Design review of a nanobody against a HEAT repeat protein

The surface covered by this nanobody lay across two helical stretches and the C-terminal tail of its target, a HEAT repeat domain-containing protein from Hyphomicrobiales. It combined exposed hydrophobic side chains with arginines and acidic residues. All structures and effects on binding described here came from computational prediction, and none from a laboratory test.

Target sequence: MKQAGSAATQVELARRAHVTELFNRAAGQLGDGQLEVRLAAIYVLREIGRDFPDLADPVFELLQAHLRERRSRYEESEPPIDVRAIVETLRMRIAADEPSGEF

Starting nanobody: QVQLVESGGGSVQAGGSLRLSCVASGDILDFFLVGWFRQAPGKEREGVAALYIGVGETYYADSVKGRFTVSLDNAKNTVYLQMNSLKPEDTALYYCAATGSVSSSRRGQENFDYWGQGTQVTVSA

Numbering runs sequentially along each chain and follows no antibody scheme. At the start, the binder's CDR1 lay near target Phe60, Gln64 and Arg68, CDR2 covered Leu90, Arg91 and Ile94, and CDR3 reached from Phe60 to Phe103 in the tail. Each trial edited the best binder so far, called the parent.

Trial 1. F32L/Y52W/V102A changed binder Phe32, which lay against target Phe60, Gln64 and Ile94; binder Tyr52, against Ile94; and binder Val102, against Phe60, Glu61 and Gln64. What the edits produced was weaker predicted binding, and the parent stayed. The pose shifted, with Trp52 reaching target Leu67, Val87, Leu90 and Arg91 while Leu32 kept only Gln64. The larger ring may have displaced the binder as the smaller side chains loosened its packing.

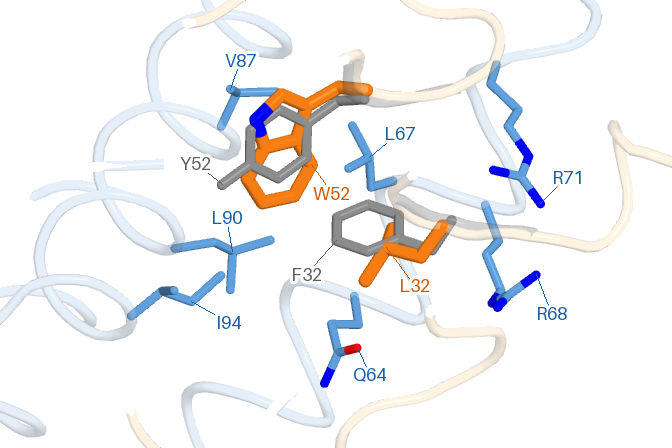
Y52W and F32L near target Gln64, Leu67 and Ile94, with the parent laid onto the new pose, old side chains gray, new ones orange and target residues blue. The close-ups each come from a single predicted structure, whose polar contacts are dashed; the description keeps to bonds found in a majority of the models.

Trial 2. A50V/R106K/R107K altered binder Ala50, which touched target Phe103, and two arginines that hydrogen-bonded to the target backbone at Asp97 and Glu102, the second also pairing with Glu98. Predicted binding after these edits deteriorated. In a shifted pose, Val50 kept its contact, Lys106 had no stable partner and Lys107 touched only target Asp97. Charge alone seemed insufficient, perhaps because lysine lacks arginine's flat hydrogen-bonding group.

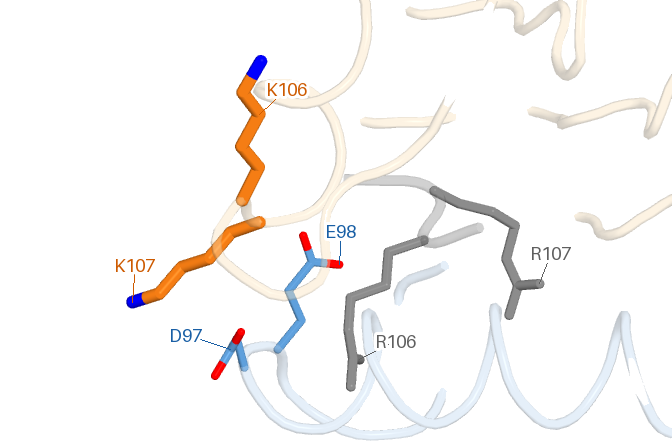
R107K and R106K beside target Asp97 and Glu98, with the parent laid onto the new pose.

Trial 3. S105R/R106Y/R107N replaced the same arginines and binder Ser105, which sat against target Phe60 and Ile94 and hydrogen-bonded to Asp97. In a word, the prediction was worse. Arg105 formed a salt bridge with target Asp97 but approached Arg93, Tyr106 took over contacts with target Glu98 and Phe103, and Asn107 met target Pro99. Charge repulsion and lost packing at position 105 may have outweighed the gains.

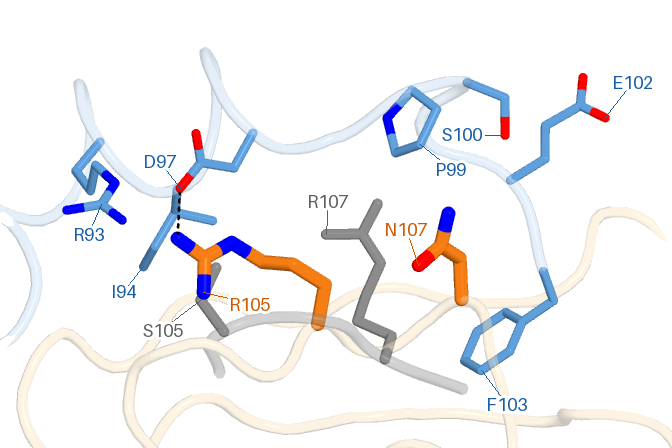
S105R and R107N among target Arg93, Asp97, Pro99 and Phe103.

Trial 4. V55Q/S105V/R107Y changed binder Val55, which rested on target Leu90, Arg91 and Ile94, along with the serine and arginine that held target Asp97 and Glu98. What this produced was far weaker predicted binding. The binder could not be placed reliably, so contacts offered no explanation. Putting an amide on a hydrophobic patch while removing a hydrogen bond and a salt bridge was plausibly too costly.

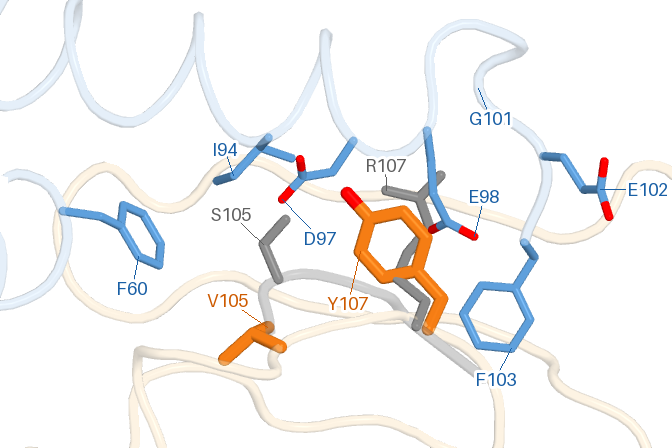
R107Y and S105V laid onto the parent's pose, near target Phe60, Asp97, Glu98 and Phe103.

Trial 5. V55I/E57W/R106N enlarged binder Val55 beside target Leu90 and replaced binder Glu57, salt-bridged to target Arg91, and binder Arg106, bonded to the Asp97 backbone. Modelled binding remained comparable, and the parent was kept. Ile55 reached target Val87, Trp57 covered target Arg91, Ile94 and Ala95, and Asn106 only grazed the tail. Either the lost polar contacts mattered little or the added packing offset them.

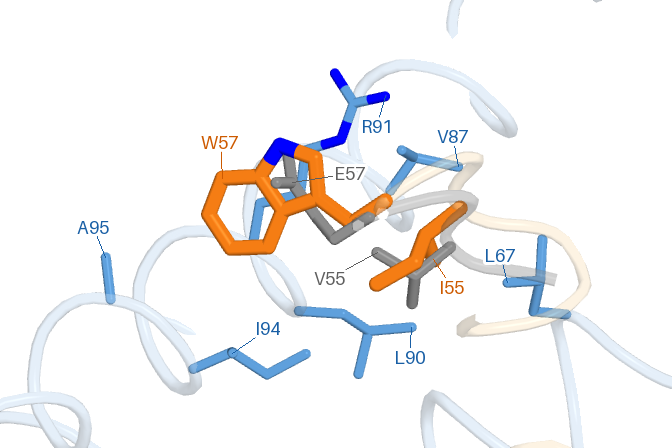
V55I and E57W against target Val87, Arg91, Ile94 and Ala95.

Trial 6. D30E/F31M/S105D changed two CDR1 residues that brushed target Arg68 and Gln64, plus the serine bonded to target Asp97. The computed verdict, in a word, was worse. Glu30 remained peripheral, and neither Met31 nor Asp105 held a lasting contact. The likeliest cause was repulsion between the new carboxylate at 105 and target Asp97, though that edit was not tested alone.

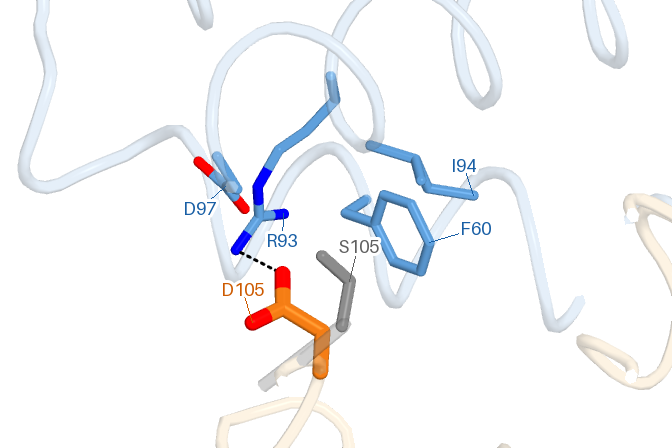
S105D beside target Phe60, Arg93, Ile94 and Asp97.

Trial 7. F32L/Y52D/E57Q removed two binder rings that met target Ile94 and neutralized the partner of target Arg91. What came of it was much weaker predicted binding. No dependable pose emerged. One possible reason was that a short, charged aspartate made a poor substitute for tyrosine beside a hydrophobic surface.

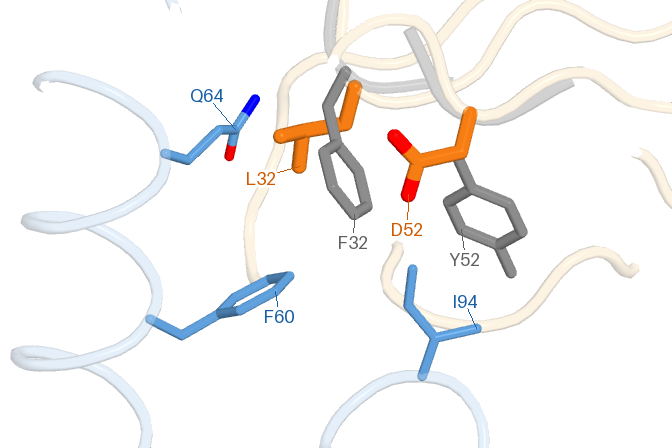
F32L and Y52D laid onto the parent's pose, near target Phe60, Gln64 and Ile94.

Trial 8. F32R/Y52S/S103R replaced the same rings and binder Ser103, which lightly touched target Asp57, Glu61 and Arg93. Predicted binding deteriorated sharply. The binder's position was uncertain, leaving lost aromatic cover over target Phe60 and Ile94 as a reasonable guess at the cause.

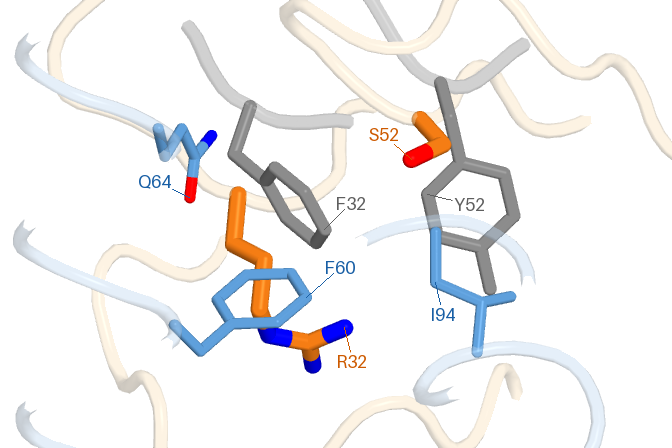
F32R and Y52S with target Phe60, Gln64 and Ile94.

Trial 9. L29W/A50I/Y52N altered binder Leu29, whose backbone bonded to target Arg68, and binder Ala50 and Tyr52, which touched target Phe103 and Ile94 respectively. In brief, the prediction was far worse. There was no trustworthy pose to inspect. Loss of the ring at 52 was again a suspect, although either bulkier residue could have crowded its surroundings.

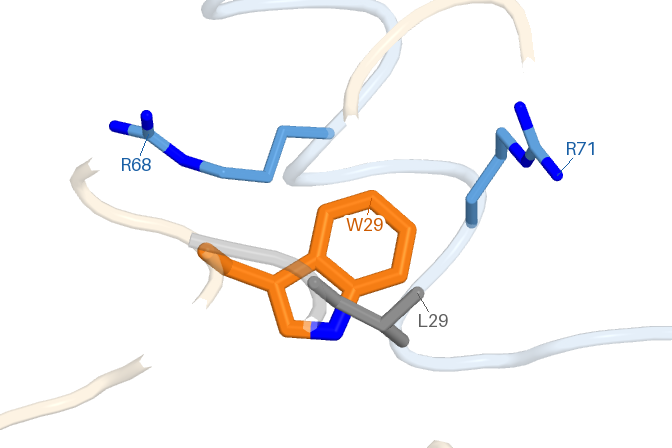
L29W with target Arg68 and Arg71.

Trial 10. F32N/Y59M/V102Y changed two binder residues lying on target Phe60 and Gln64, plus binder Tyr59, which met target Ile94 and Gly101. What the edits yielded was weaker modelled binding. Asn32 hydrogen-bonded to target Arg68, Met59 moved to target Glu98, and Tyr102 stayed on target Phe60 and Glu61. Binder Ser105 also lost its packing, suggesting that the new contacts did not repay poorer coverage of the hydrophobic patch.

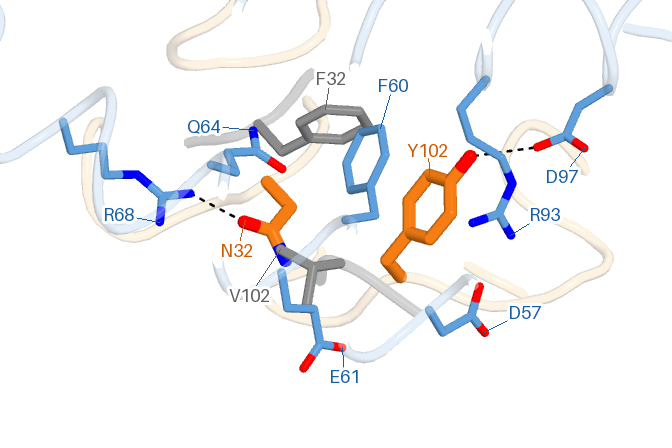
V102Y and F32N near target Phe60, Glu61, Gln64 and Arg68.

Trial 11. Y52A/Y59L/V102I replaced both binder tyrosines touching target Ile94 and enlarged the valine on target Phe60. Computed binding deteriorated greatly. With no settled pose, the cause could only be inferred, but cutting Tyr52 down to a small side chain had once more accompanied a large loss.

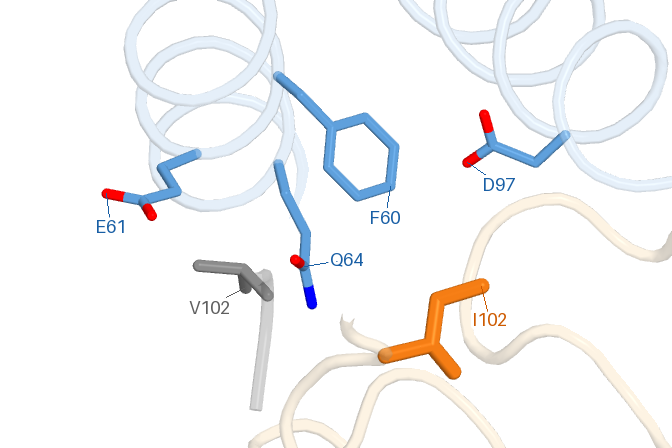
V102I laid onto the parent's pose, near target Phe60, Glu61 and Gln64.

Trial 12. F32Y/A50G/Y52S added a hydroxyl to the binder ring on target Phe60 and shortened the residues facing target Phe103 and Ile94. Summed up, the prediction was much worse. Tyr32 kept target Phe60 and Gln64, but Gly50 and Ser52 scarcely reached their partners. Binder positions 32 and 59 both lost Ile94, suggesting that Tyr52 had helped organize the packing around it.

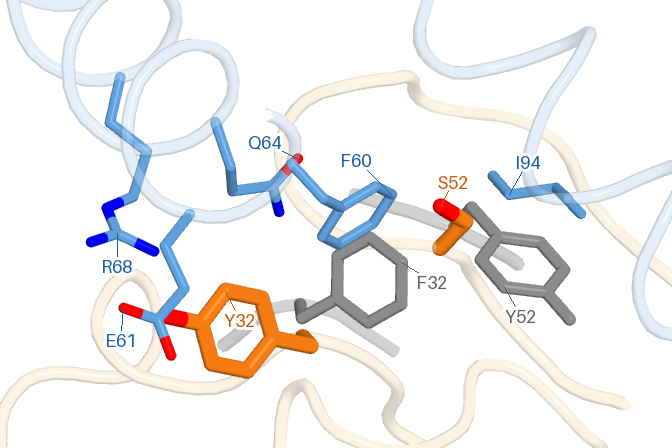
F32Y and Y52S beside target Phe60, Gln64 and Ile94.

Trial 13. G54P/Y59F/S103L changed binder Gly54, which skimmed target Leu67 and Val87, the tyrosine on target Ile94 and Gly101, and the serine near target Glu61. What resulted was weaker predicted binding. Pro54 made a backbone hydrogen bond to target Arg71, Phe59 met target Ile94 and Phe103, and Leu103 touched target Asp57. Binder Phe32, however, came away from Phe60 and Ile94, which may have outweighed those additions.

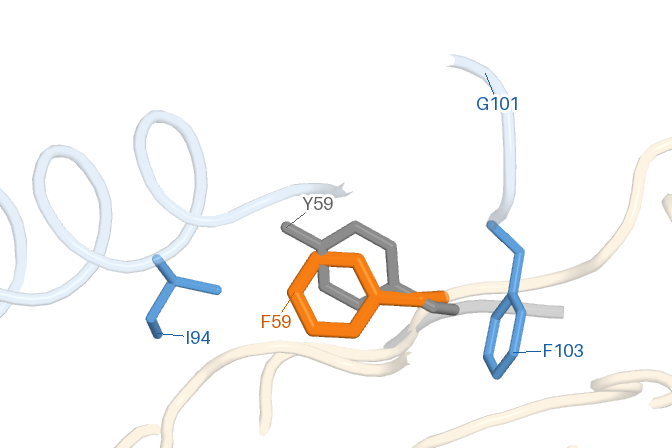
Y59F beside target Ile94, Gly101 and Phe103.

Trial 14. L29R/V55I/V102E replaced the binder leucine whose backbone held target Arg68 and the valines on target Leu90 and Phe60. Predicted binding remained comparable, so the parent stayed. Arg29 lay against target Arg71 despite their like charges, Ile55 kept target Leu90 and Arg91, and Glu102 made only glancing contact. The packing of Val102 appeared dispensable, although a new bond from binder Ser101 to target Arg68 may have compensated.

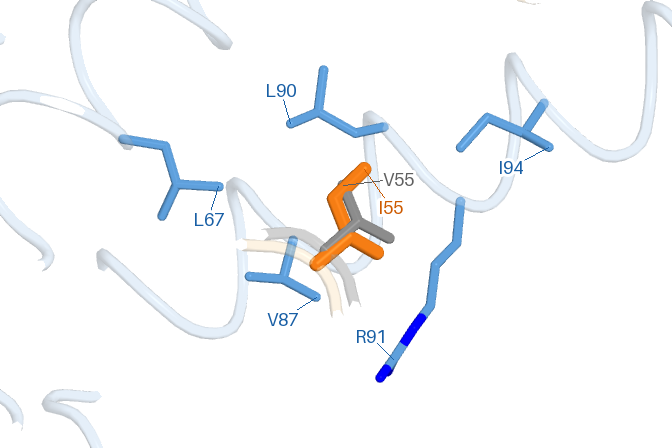
V55I near target Val87, Leu90, Arg91 and Ile94.

Trial 15. D30Q/R106N/R107H changed binder Asp30, loosely beside target Arg68, and both arginines gripping target Asp97 and the tail. In a word, the prediction was neutral, and the edits were not retained. Gln30 bonded through its backbone to target Arg68, and Asn106 had no regular partner. His107 preserved hydrogen bonds to target Glu98 and Glu102 and packing against Phe103, so a flat, polar side chain apparently could serve without the salt bridge.

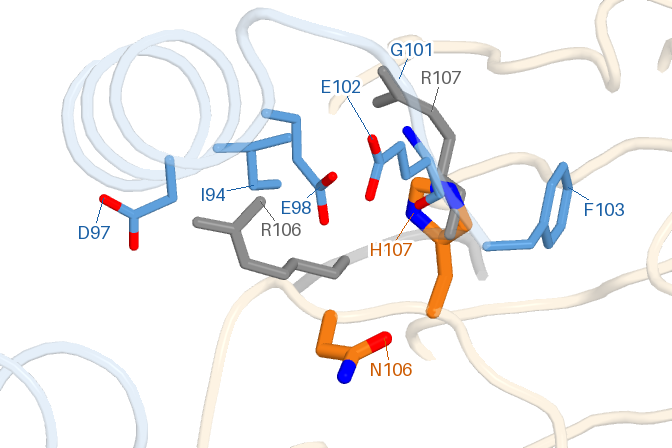
R107H and R106N along target Asp97, Glu98, Glu102 and Phe103.

Trial 16. F32I/Y52H/V55P changed three binder residues surrounding target Ile94. What they produced was weaker computed binding. His52 and Pro55 still touched Ile94, but Ile32 kept only target Phe60, and binder Tyr59 and Ser105 both lost Ile94. The decline was milder than with nonaromatic residues at 52, consistent with a ring doing part of the job there.

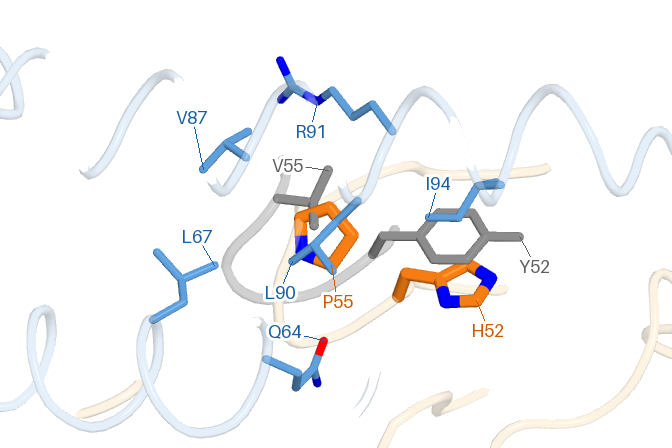
V55P and Y52H against target Leu90, Arg91 and Ile94.

Trial 17. G54L/V102P/Q109P replaced the binder glycine near target Leu67, the valine on target Phe60, Glu61 and Gln64, and a glutamine with no persistent contact. Predicted binding improved, and this design became the parent. Leu54 lay against target Gln64, Leu67 and Arg68, with a backbone hydrogen bond to Arg71. Pro102 bonded through its backbone to target Gln64, while Pro109 stayed unengaged. Leucine probably filled unused space, and the prolines may have stiffened CDR3, but their contributions were not separated.

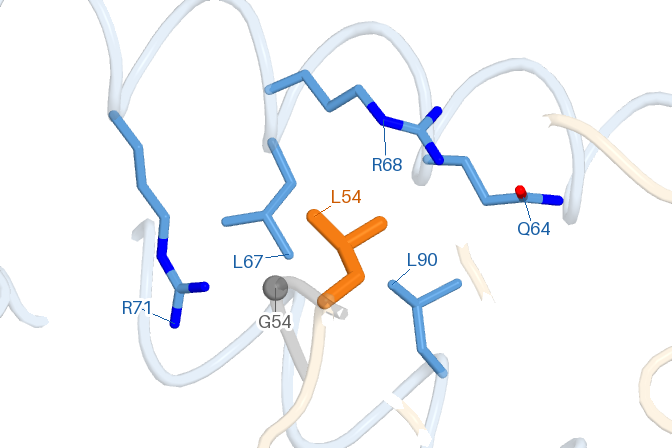
G54L among target Gln64, Leu67, Arg68 and Arg71.

Trial 18. E57L/G100K/S104N changed binder Glu57, paired with target Arg91; binder Gly100, whose backbone bonded to Arg68; and binder Ser104, which grazed Phe60, Arg93 and Asp97. In a word, the prediction was better, and the edits were carried forward. Leu57 rested on target Arg91 and Ile94, Lys100 kept the backbone bond, and Asn104 remained marginal. As trial 5 had suggested, hydrophobic packing at 57 seemed able to replace the salt bridge, though it could not take sole credit.

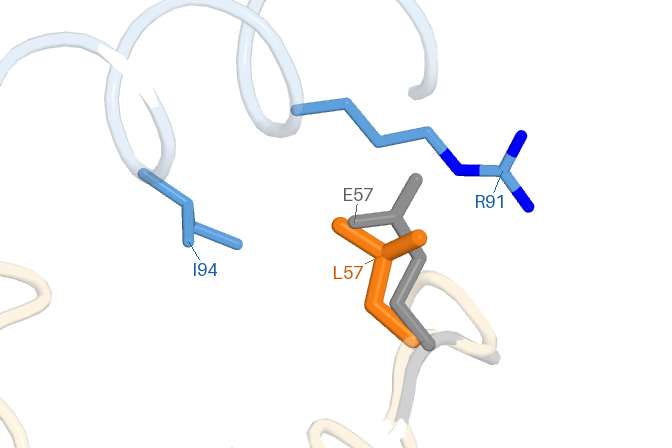
E57L against target Arg91 and Ile94.

Trial 19. T99K/S103R/S105T altered binder Thr99, which had no stable contact; binder Ser103, now against target Glu61; and binder Ser105, on target Phe60, Ile94 and Asp97. What the edits produced was tighter predicted binding, and they were kept. Arg103 formed a salt bridge with target Glu61, Thr105 retained the packing and the side-chain bond to target Asp97, and Lys99 stayed unengaged. Binder Asp27 also gained a salt bridge to target Arg68. Better charge pairing was a likely contributor, and in trial 8 the loss of two rings may have masked any benefit from S103R.

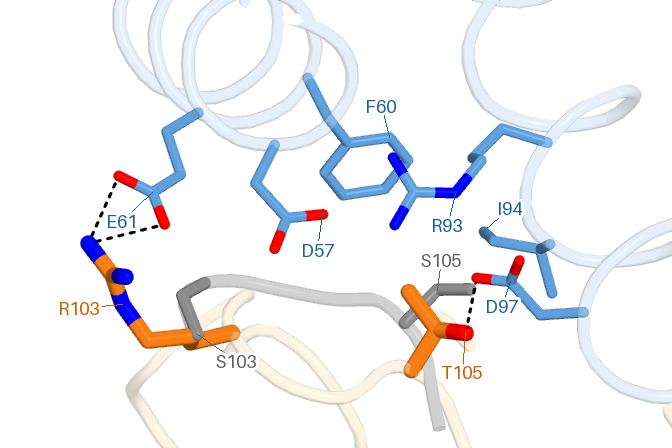
S105T and S103R near target Phe60, Glu61, Ile94 and Asp97.

The best design came from trial 19 and combined the edits of trials 17, 18 and 19. It was predicted to bind far better than the starting nanobody, with a confidently modelled interface.

Final nanobody: QVQLVESGGGSVQAGGSLRLSCVASGDILDFFLVGWFRQAPGKEREGVAALYILVGLTYYADSVKGRFTVSLDNAKNTVYLQMNSLKPEDTALYYCAAKKSPRNTRRGPENFDYWGQGTQVTVSA

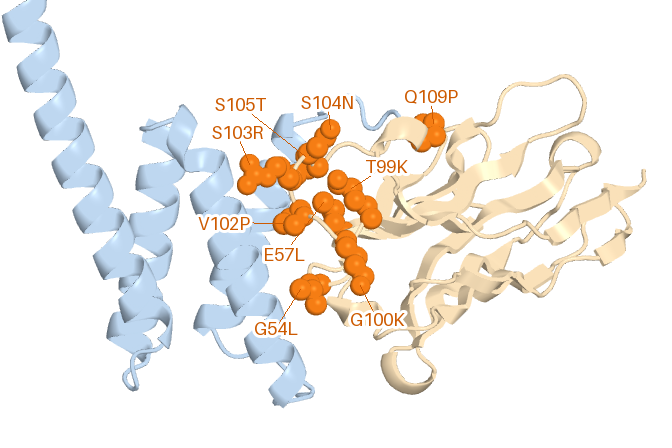
The whole final complex, with the target pale blue, the binder pale orange and side chains that differ from the start as orange spheres.

The predictions favored a binder that kept target Phe60 and Ile94 covered, with binder Phe32 and Tyr52 at the centre. Every variant that changed either fared worse, and every nonaromatic replacement at 52 accompanied a large loss. Around this core they favored aliphatic side chains: leucine at binder 54 against target Leu67, valine or isoleucine at 55 against target Leu90, and leucine at 57 against target Arg91 and Ile94. Because edits always came in groups, these preferences remained inferences.

At the polar rim, the predictions favored CDR1 aspartates facing target Arg68, arginine at binder 103 facing target Glu61, and serine or threonine at 105 bonding to target Asp97. Arginine or histidine at binder 107 suited the tail, while positions 102 and 106 tolerated some change. They argued against small or charged residues at binder 52, losing the hydroxyl at 105, replacing Tyr59, treating lysine as equivalent to arginine at 107, and gaining peripheral contacts at the expense of packing on target Phe60 and Ile94.